Researcher: How does the starting design, a 69-residue minibinder, sit on 6,7-dimethyl-8-ribityllumazine synthase from Herpetosiphon aurantiacus?

Target sequence: MNVIEGNLIGTGLRVAIVIARWNDFIGGNLLEGAVNTLKRHGVNDDDISVAWCPGSYEIPLVVKKIAERGQHDAIITLGAVIRGATSHYEVVVNAVSSGVTKVMHDTGIPVLLGVLTTDTIEQAIERAGTKAGNKGSECAVAAIEMANLLKQL

Starting binder: DRYLEVKIGNLLFRFEKEGNEVYFVAPRILPDENGNYIKPSDISAEEYLEAARKAKESLLKYLREKGEI

Co-folded model of the target and the binder:
Amino acid sequence: MNVIEGNLIGTGLRVAIVIARWNDFIGGNLLEGAVNTLKRHGVNDDDISVAWCPGSYEIPLVVKKIAERGQHDAIITLGAVIRGATSHYEVVVNAVSSGVTKVMHDTGIPVLLGVLTTDTIEQAIERAGTKAGNKGSECAVAAIEMANLLKQL
Amino acid sequence: DRYLEVKIGNLLFRFEKEGNEVYFVAPRILPDENGNYIKPSDISAEEYLEAARKAKESLLKYLREKGEI
């Protein structure tokens, strides 16, 4: 059996982060989790790029532009979409999910989906913690693994 | 039944209204008076949640006084 897997050594990897400014308390804590985890795994600070956009709906376009330049080994998306009274939540969530998936397919660049989709602010804060779990940190580990995996394929 | 906003210091809370209920949808930390962004880690979760609660209470009071709920 030939097993192909990406290790968690971030040395030499170039990682872009695209983050939405709406819900930026939550997003900022996700960003700190992601950046700290990337550095803990050996990614150099100078090889981490952070792009802020207005909202989660805009994330796929920014991701597309970054991916098309071919300057990064992985892209992490961060943000939070909190359910409101209307279908706006589903529109934004579907647009992000679909747009990110299309960019990965079109470019072959791994794009990690760290946009939280929750019913409440409290639920989102729980997923952006430092001790109880941080989705940004989880995405950083997955970004390193995916980048290293794809280099073997 | 569009967005309603309440500001507590530099914290902006955006809500949607449906019937007699309001829902948090897109809060934001506004830049300071010089246009500089405020680092999210400079705000504790407790401070943030307390401001969110006050924002919701203030909005509900306003809506009741206007007869909209």

Modeller: Every structure and outcome here is computed, not measured. The binder's second and third strands lie against target loops around W22 and A85, with backbone hydrogen bonds to target N23 and D24. A binder loop and helix cover target F25, I121 and I125.

Researcher: Does the binder bind better with I29→L?

Modeller: No, it is predicted to bind worse. In the third strand, I29 rests against target D24 and F25, its backbone hydrogen-bonded to D24. Leucine yields no reliable pose to compare. Possibly the strand prefers a side chain that branches next to the backbone, as isoleucine does.

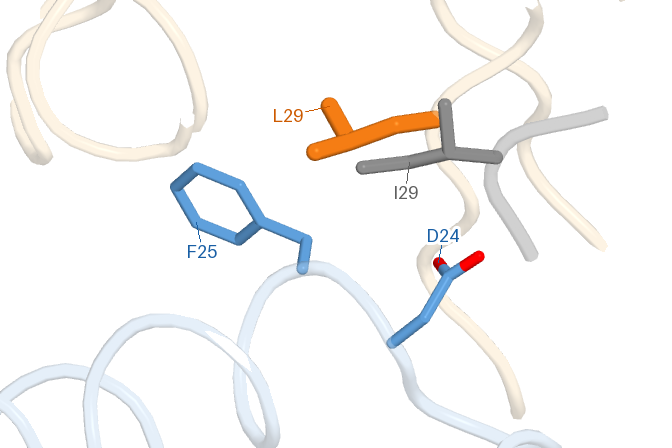
I29→L beside target D24 and F25, with the old side chain gray, the new one orange and target residues blue. In every panel, a dashed line is a polar contact in that particular model; the text follows the consensus of the predictions, so the two can differ.

Researcher: How does predicted affinity respond to E16→Y?

Modeller: It falls. From the second strand, E16 hydrogen-bonds to the backbone of target A85 and T86, and additionally to T86 itself. With tyrosine the pose is uncertain. A bulky ring is probably a poor substitute for a carboxylate that accepts several hydrogen bonds.

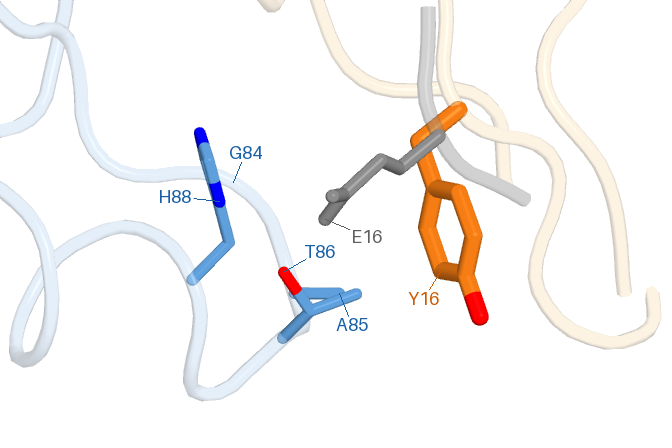
E16→Y with target G84, A85, T86 and H88.

Researcher: True or false: with P27→N, the binder no longer binds as well as the parent.

Modeller: False; it is predicted to bind better. This third-strand position keeps its backbone pairing with target N23 and adds another hydrogen bond there, while binder F24 reaches target I82. Replacing proline frees a backbone NH and loosens the strand, which may help. This candidate becomes the parent.

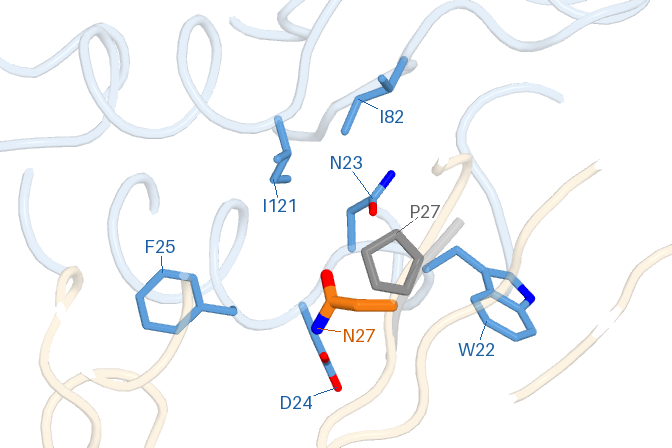
P27→N among target W22, N23, D24 and F25.

Researcher: With S41→T, does the binder become less sticky?

Modeller: No, it is modelled as about equally sticky. The loop serine only grazes target N29 and E32. Threonine settles against E32, and binder P40 meets target D24, but these additions apparently matter little. The parent keeps serine.

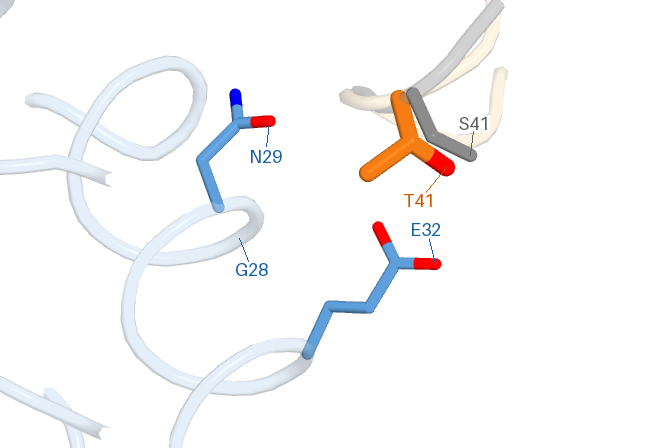
S41→T near target G28, N29 and E32.

Researcher: After Y48→W, does it bind more or less avidly?

Modeller: Apparently neither; predicted binding looks unchanged. From the binder's helix, either ring covers target F25, I121 and I125, so this greasy patch seems to have room. Nearby gains and losses may cancel: binder L12 reaches target W22, while binder P40 leaves target F25. Tyrosine stays.

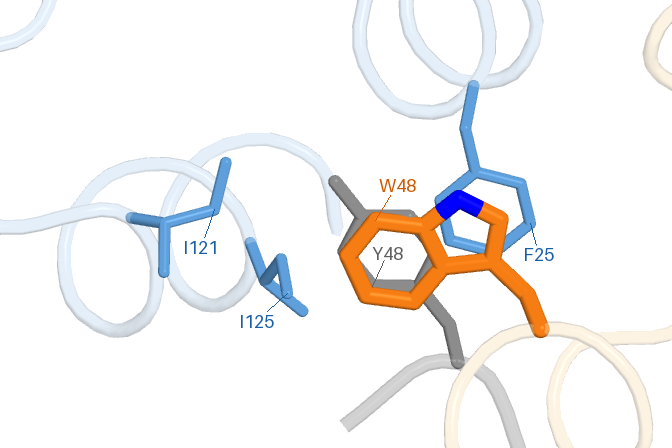
Y48→W against target F25, I121 and I125.

Researcher: What does N27→Q do to binding?

Modeller: Nothing notable is predicted. The longer amide keeps the bonds to target N23, touches target F25 and hydrogen-bonds to target D24. Since that brings no benefit, the backbone may matter more here than the side chain. The parent stands.

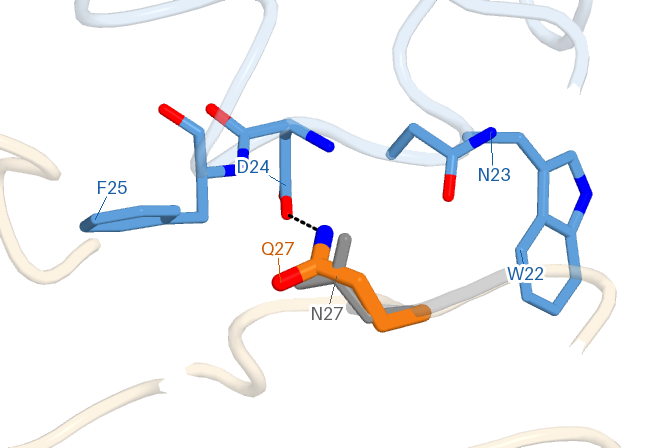
N27→Q with target W22, N23, D24 and F25.

Researcher: Is binding better with I29→V + A45→V?

Modeller: Yes, the prediction is better. V29 retains isoleucine's branching and its contacts with target D24 and F25. In the helix, A45 hardly reaches the target, whereas V45 leans on target I125, plausibly burying more nonpolar surface. Binder S41 also gains a hydrogen bond to target E32. Neither change can be credited alone, and both carry forward.

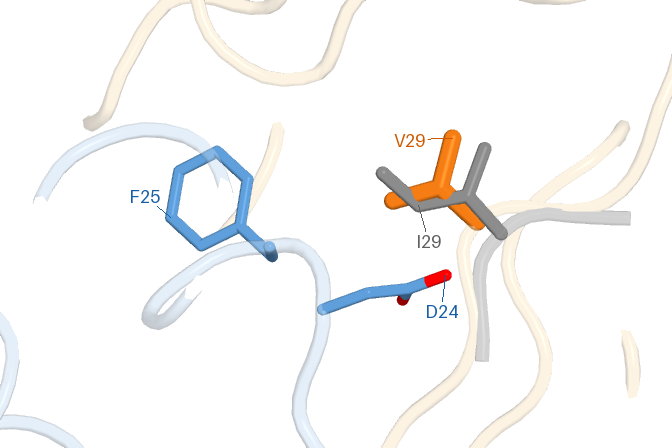
I29→V beside target D24 and F25.

Researcher: What happens to predicted affinity with R28→K?

Modeller: It drops. In the parent, third-strand R28 lies against target R21 and W22 and forms a salt bridge with target D24. Lysine keeps only W22. Arginine's broad, flat tip seems worth having despite the like charge of R21, so it stays.

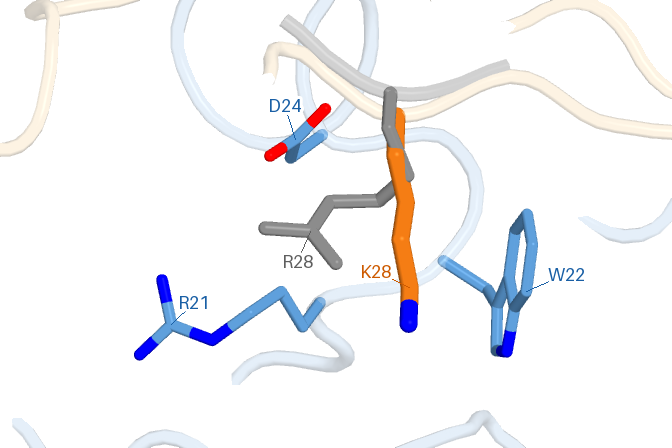
R28→K with target R21, W22 and D24.

Researcher: True or false: P40→I leaves the binder binding less well than the parent.

Modeller: True, and by a large predicted margin. The loop proline nestles against target D24, F25 and G28. Isoleucine misses G28, binder R28 loses its salt bridge, and binder V29 leaves target F25. Proline's compact, rigid ring probably shapes the loop to fit.

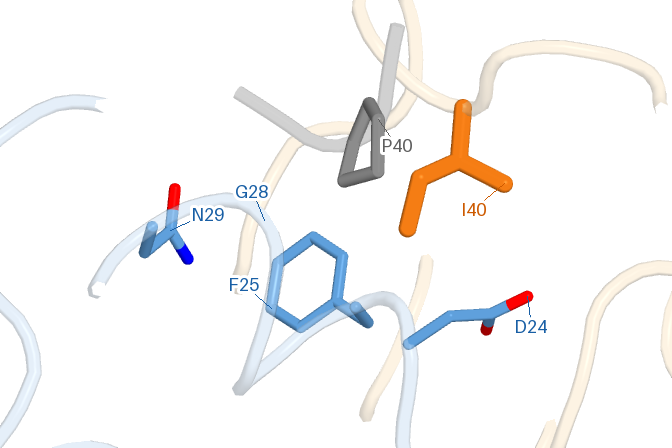
P40→I against target D24, F25, G28 and N29.

Researcher: Does N27→G make the binder less sticky?

Modeller: No, it is expected to be stickier. Glycine gives up packing against target N23 but keeps the backbone hydrogen bonds. Binder L12 gains target W22, while binder Y48 loses target I125. Glycine's flexibility may let the backbone pair with less strain. This is the new parent.

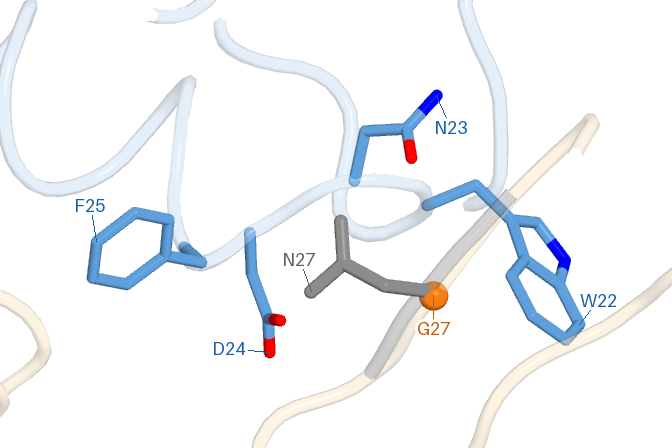
N27→G among target W22, N23, D24 and F25.

Researcher: And after S41→V + L49→V, more avid or less?

Modeller: Much less avid, the prediction suggests. Valine cannot make S41's hydrogen bond to target E32, and in the helix it falls short of target E122 and I125, which L49 touches. The salt bridges from binder R28 and K39 also vanish. Either change could be responsible, and neither is kept.

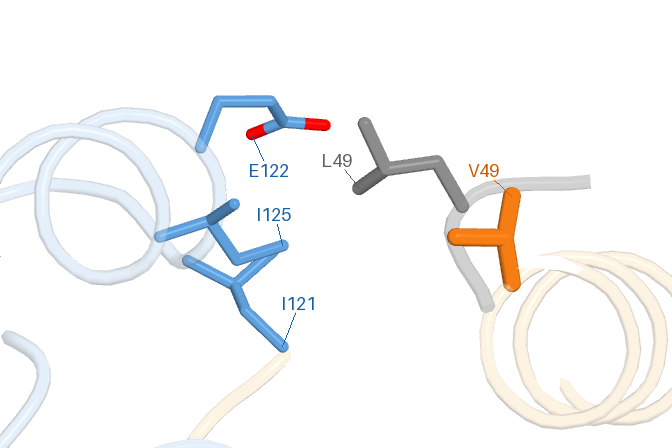
L49→V near target I121, E122 and I125.

Researcher: What does K39→Q do?

Modeller: It weakens predicted binding. The loop lysine forms a salt bridge with target E32, while neutral glutamine merely brushes target W52. Binder R28's salt bridge goes too. New hydrogen bonds to target T86 and H88 apparently cannot compensate, so lysine remains.

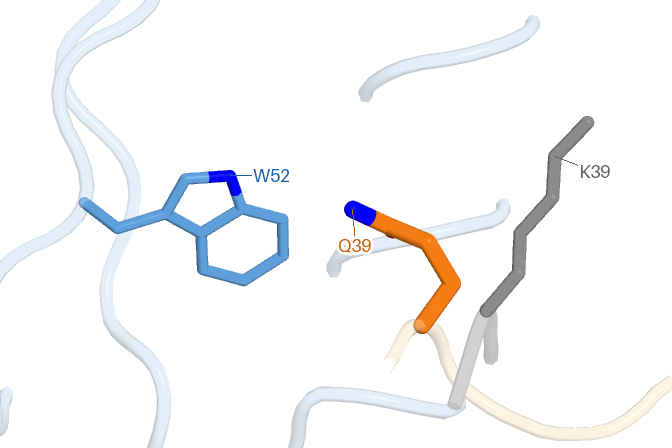
K39→Q near target W52, with the old binder laid onto the new pose.

Researcher: Does the binder bind better with R2→P?

Modeller: No, it is predicted to bind about the same. Neither residue at this loop position near the binder's N-terminus has a lasting hold on the target, which likely explains the indifference. The parent is unchanged.

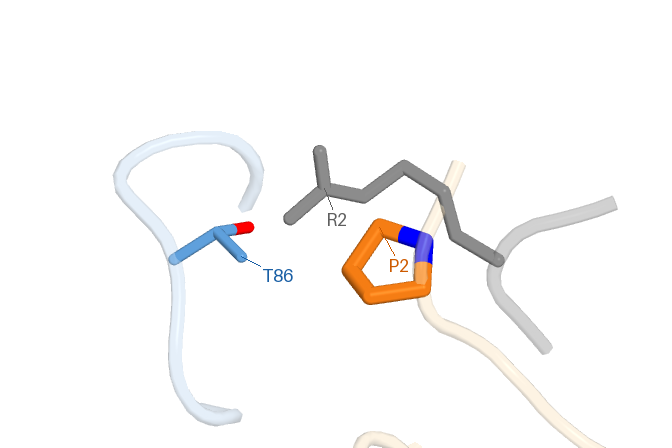
R2→P with target T86.

Researcher: Where does predicted affinity go with Y37→E?

Modeller: It holds steady. Loop residue Y37 touches target R21 in the starting design, but has no consistent contact in this parent, and nor does glutamate. Binder K39's salt bridge disappears without evident cost, so that bridge alone may not explain the K39→Q result. Tyrosine is retained.

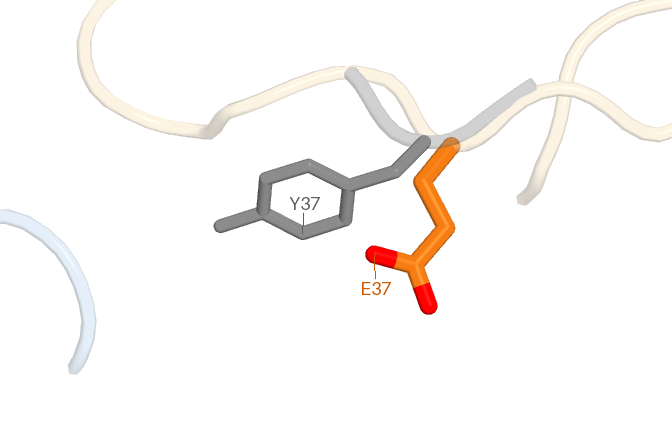
Y37→E, with no target residue close enough to draw.

Researcher: True or false: with P40→L, binding falls short of the parent's.

Modeller: True; it is predicted to bind far less well. Like isoleucine, leucine keeps target D24 and F25 but loses G28. Both binder salt bridges break, and binder V29 leaves target F25. This again suggests that greasy bulk cannot replace proline's shape, and proline stays.

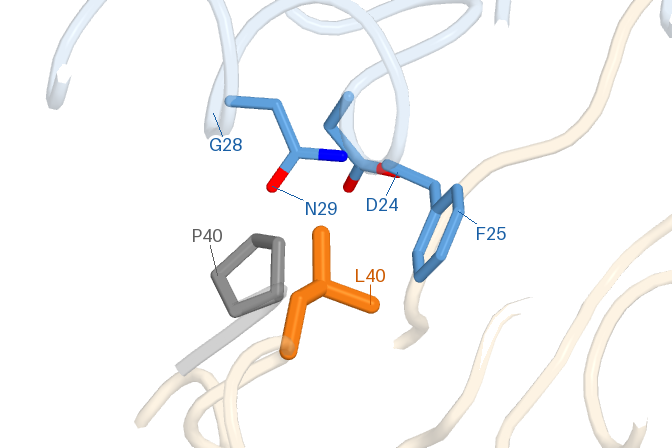
P40→L against target D24, F25, G28 and N29.

Researcher: With Y48→F, is the binder less sticky?

Modeller: Yes, far less sticky in the prediction. Both rings sit on target F25 and I121, and only binder R28's salt bridge is lost, so the contacts hardly explain the size of the drop. Tyrosine and the tolerated tryptophan are both larger and carry a polar group, which might matter. Tyrosine is kept.

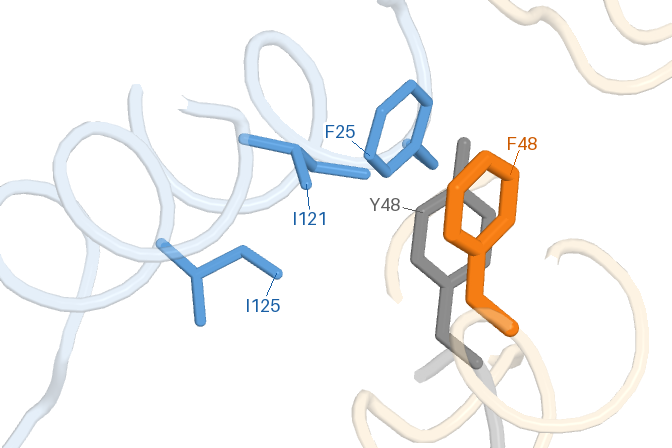
Y48→F with target F25, I121 and I125.

Researcher: After V29→H, does it bind more or less avidly?

Modeller: Less avidly, going by the prediction. Histidine adds a hydrogen bond to target D24 but gives up target F25, and binder R28 loses target R21 and D24. As with leucine, the lack of branching next to the backbone may count against it. Valine stays.

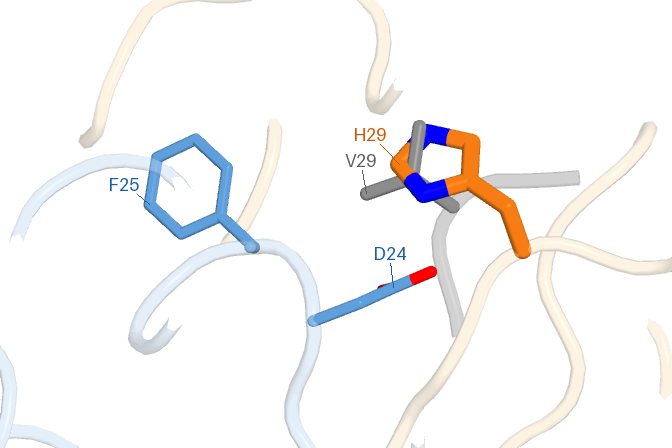
V29→H beside target D24 and F25.

Researcher: Which design comes out best overall?

Modeller: The one carrying P27→G + I29→V + A45→V. It has a confidently modelled interface and is predicted to bind far better than the start.

Final binder: DRYLEVKIGNLLFRFEKEGNEVYFVAGRVLPDENGNYIKPSDISVEEYLEAARKAKESLLKYLREKGEI

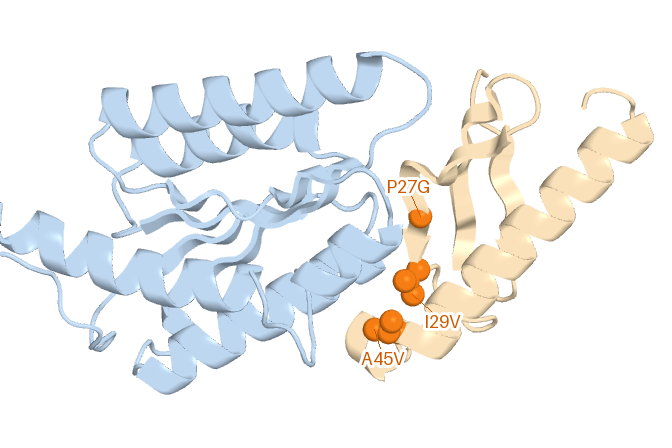
The final complex, with the target pale blue, the binder pale orange and side chains that differ from the start as orange spheres.

Researcher: So what does this target want from a binder?

Modeller: The predictions favor a strand whose backbone bonds to target N23 and D24. On the binder, that means glycine at 27, arginine at 28 to span target W22 and D24, and valine or isoleucine at 29 against target F25. Binder E16 supplies a carboxylate for the target's A85 and T86 backbone.

They also favor proline at binder position 40 against target G28, with K39 and S41 as polar partners for target E32. Over target F25, I121 and I125, the helix does well with tyrosine or tryptophan at 48, alongside V45 and L49, though those two are only varied in paired changes. Binder positions 2 and 37 look tolerant.

The predictions argue against tyrosine at 16, proline at 27, lysine at 28, leucine or histidine at 29, glutamine at 39, isoleucine or leucine at 40, phenylalanine at 48, and valines at 41 and 49 together.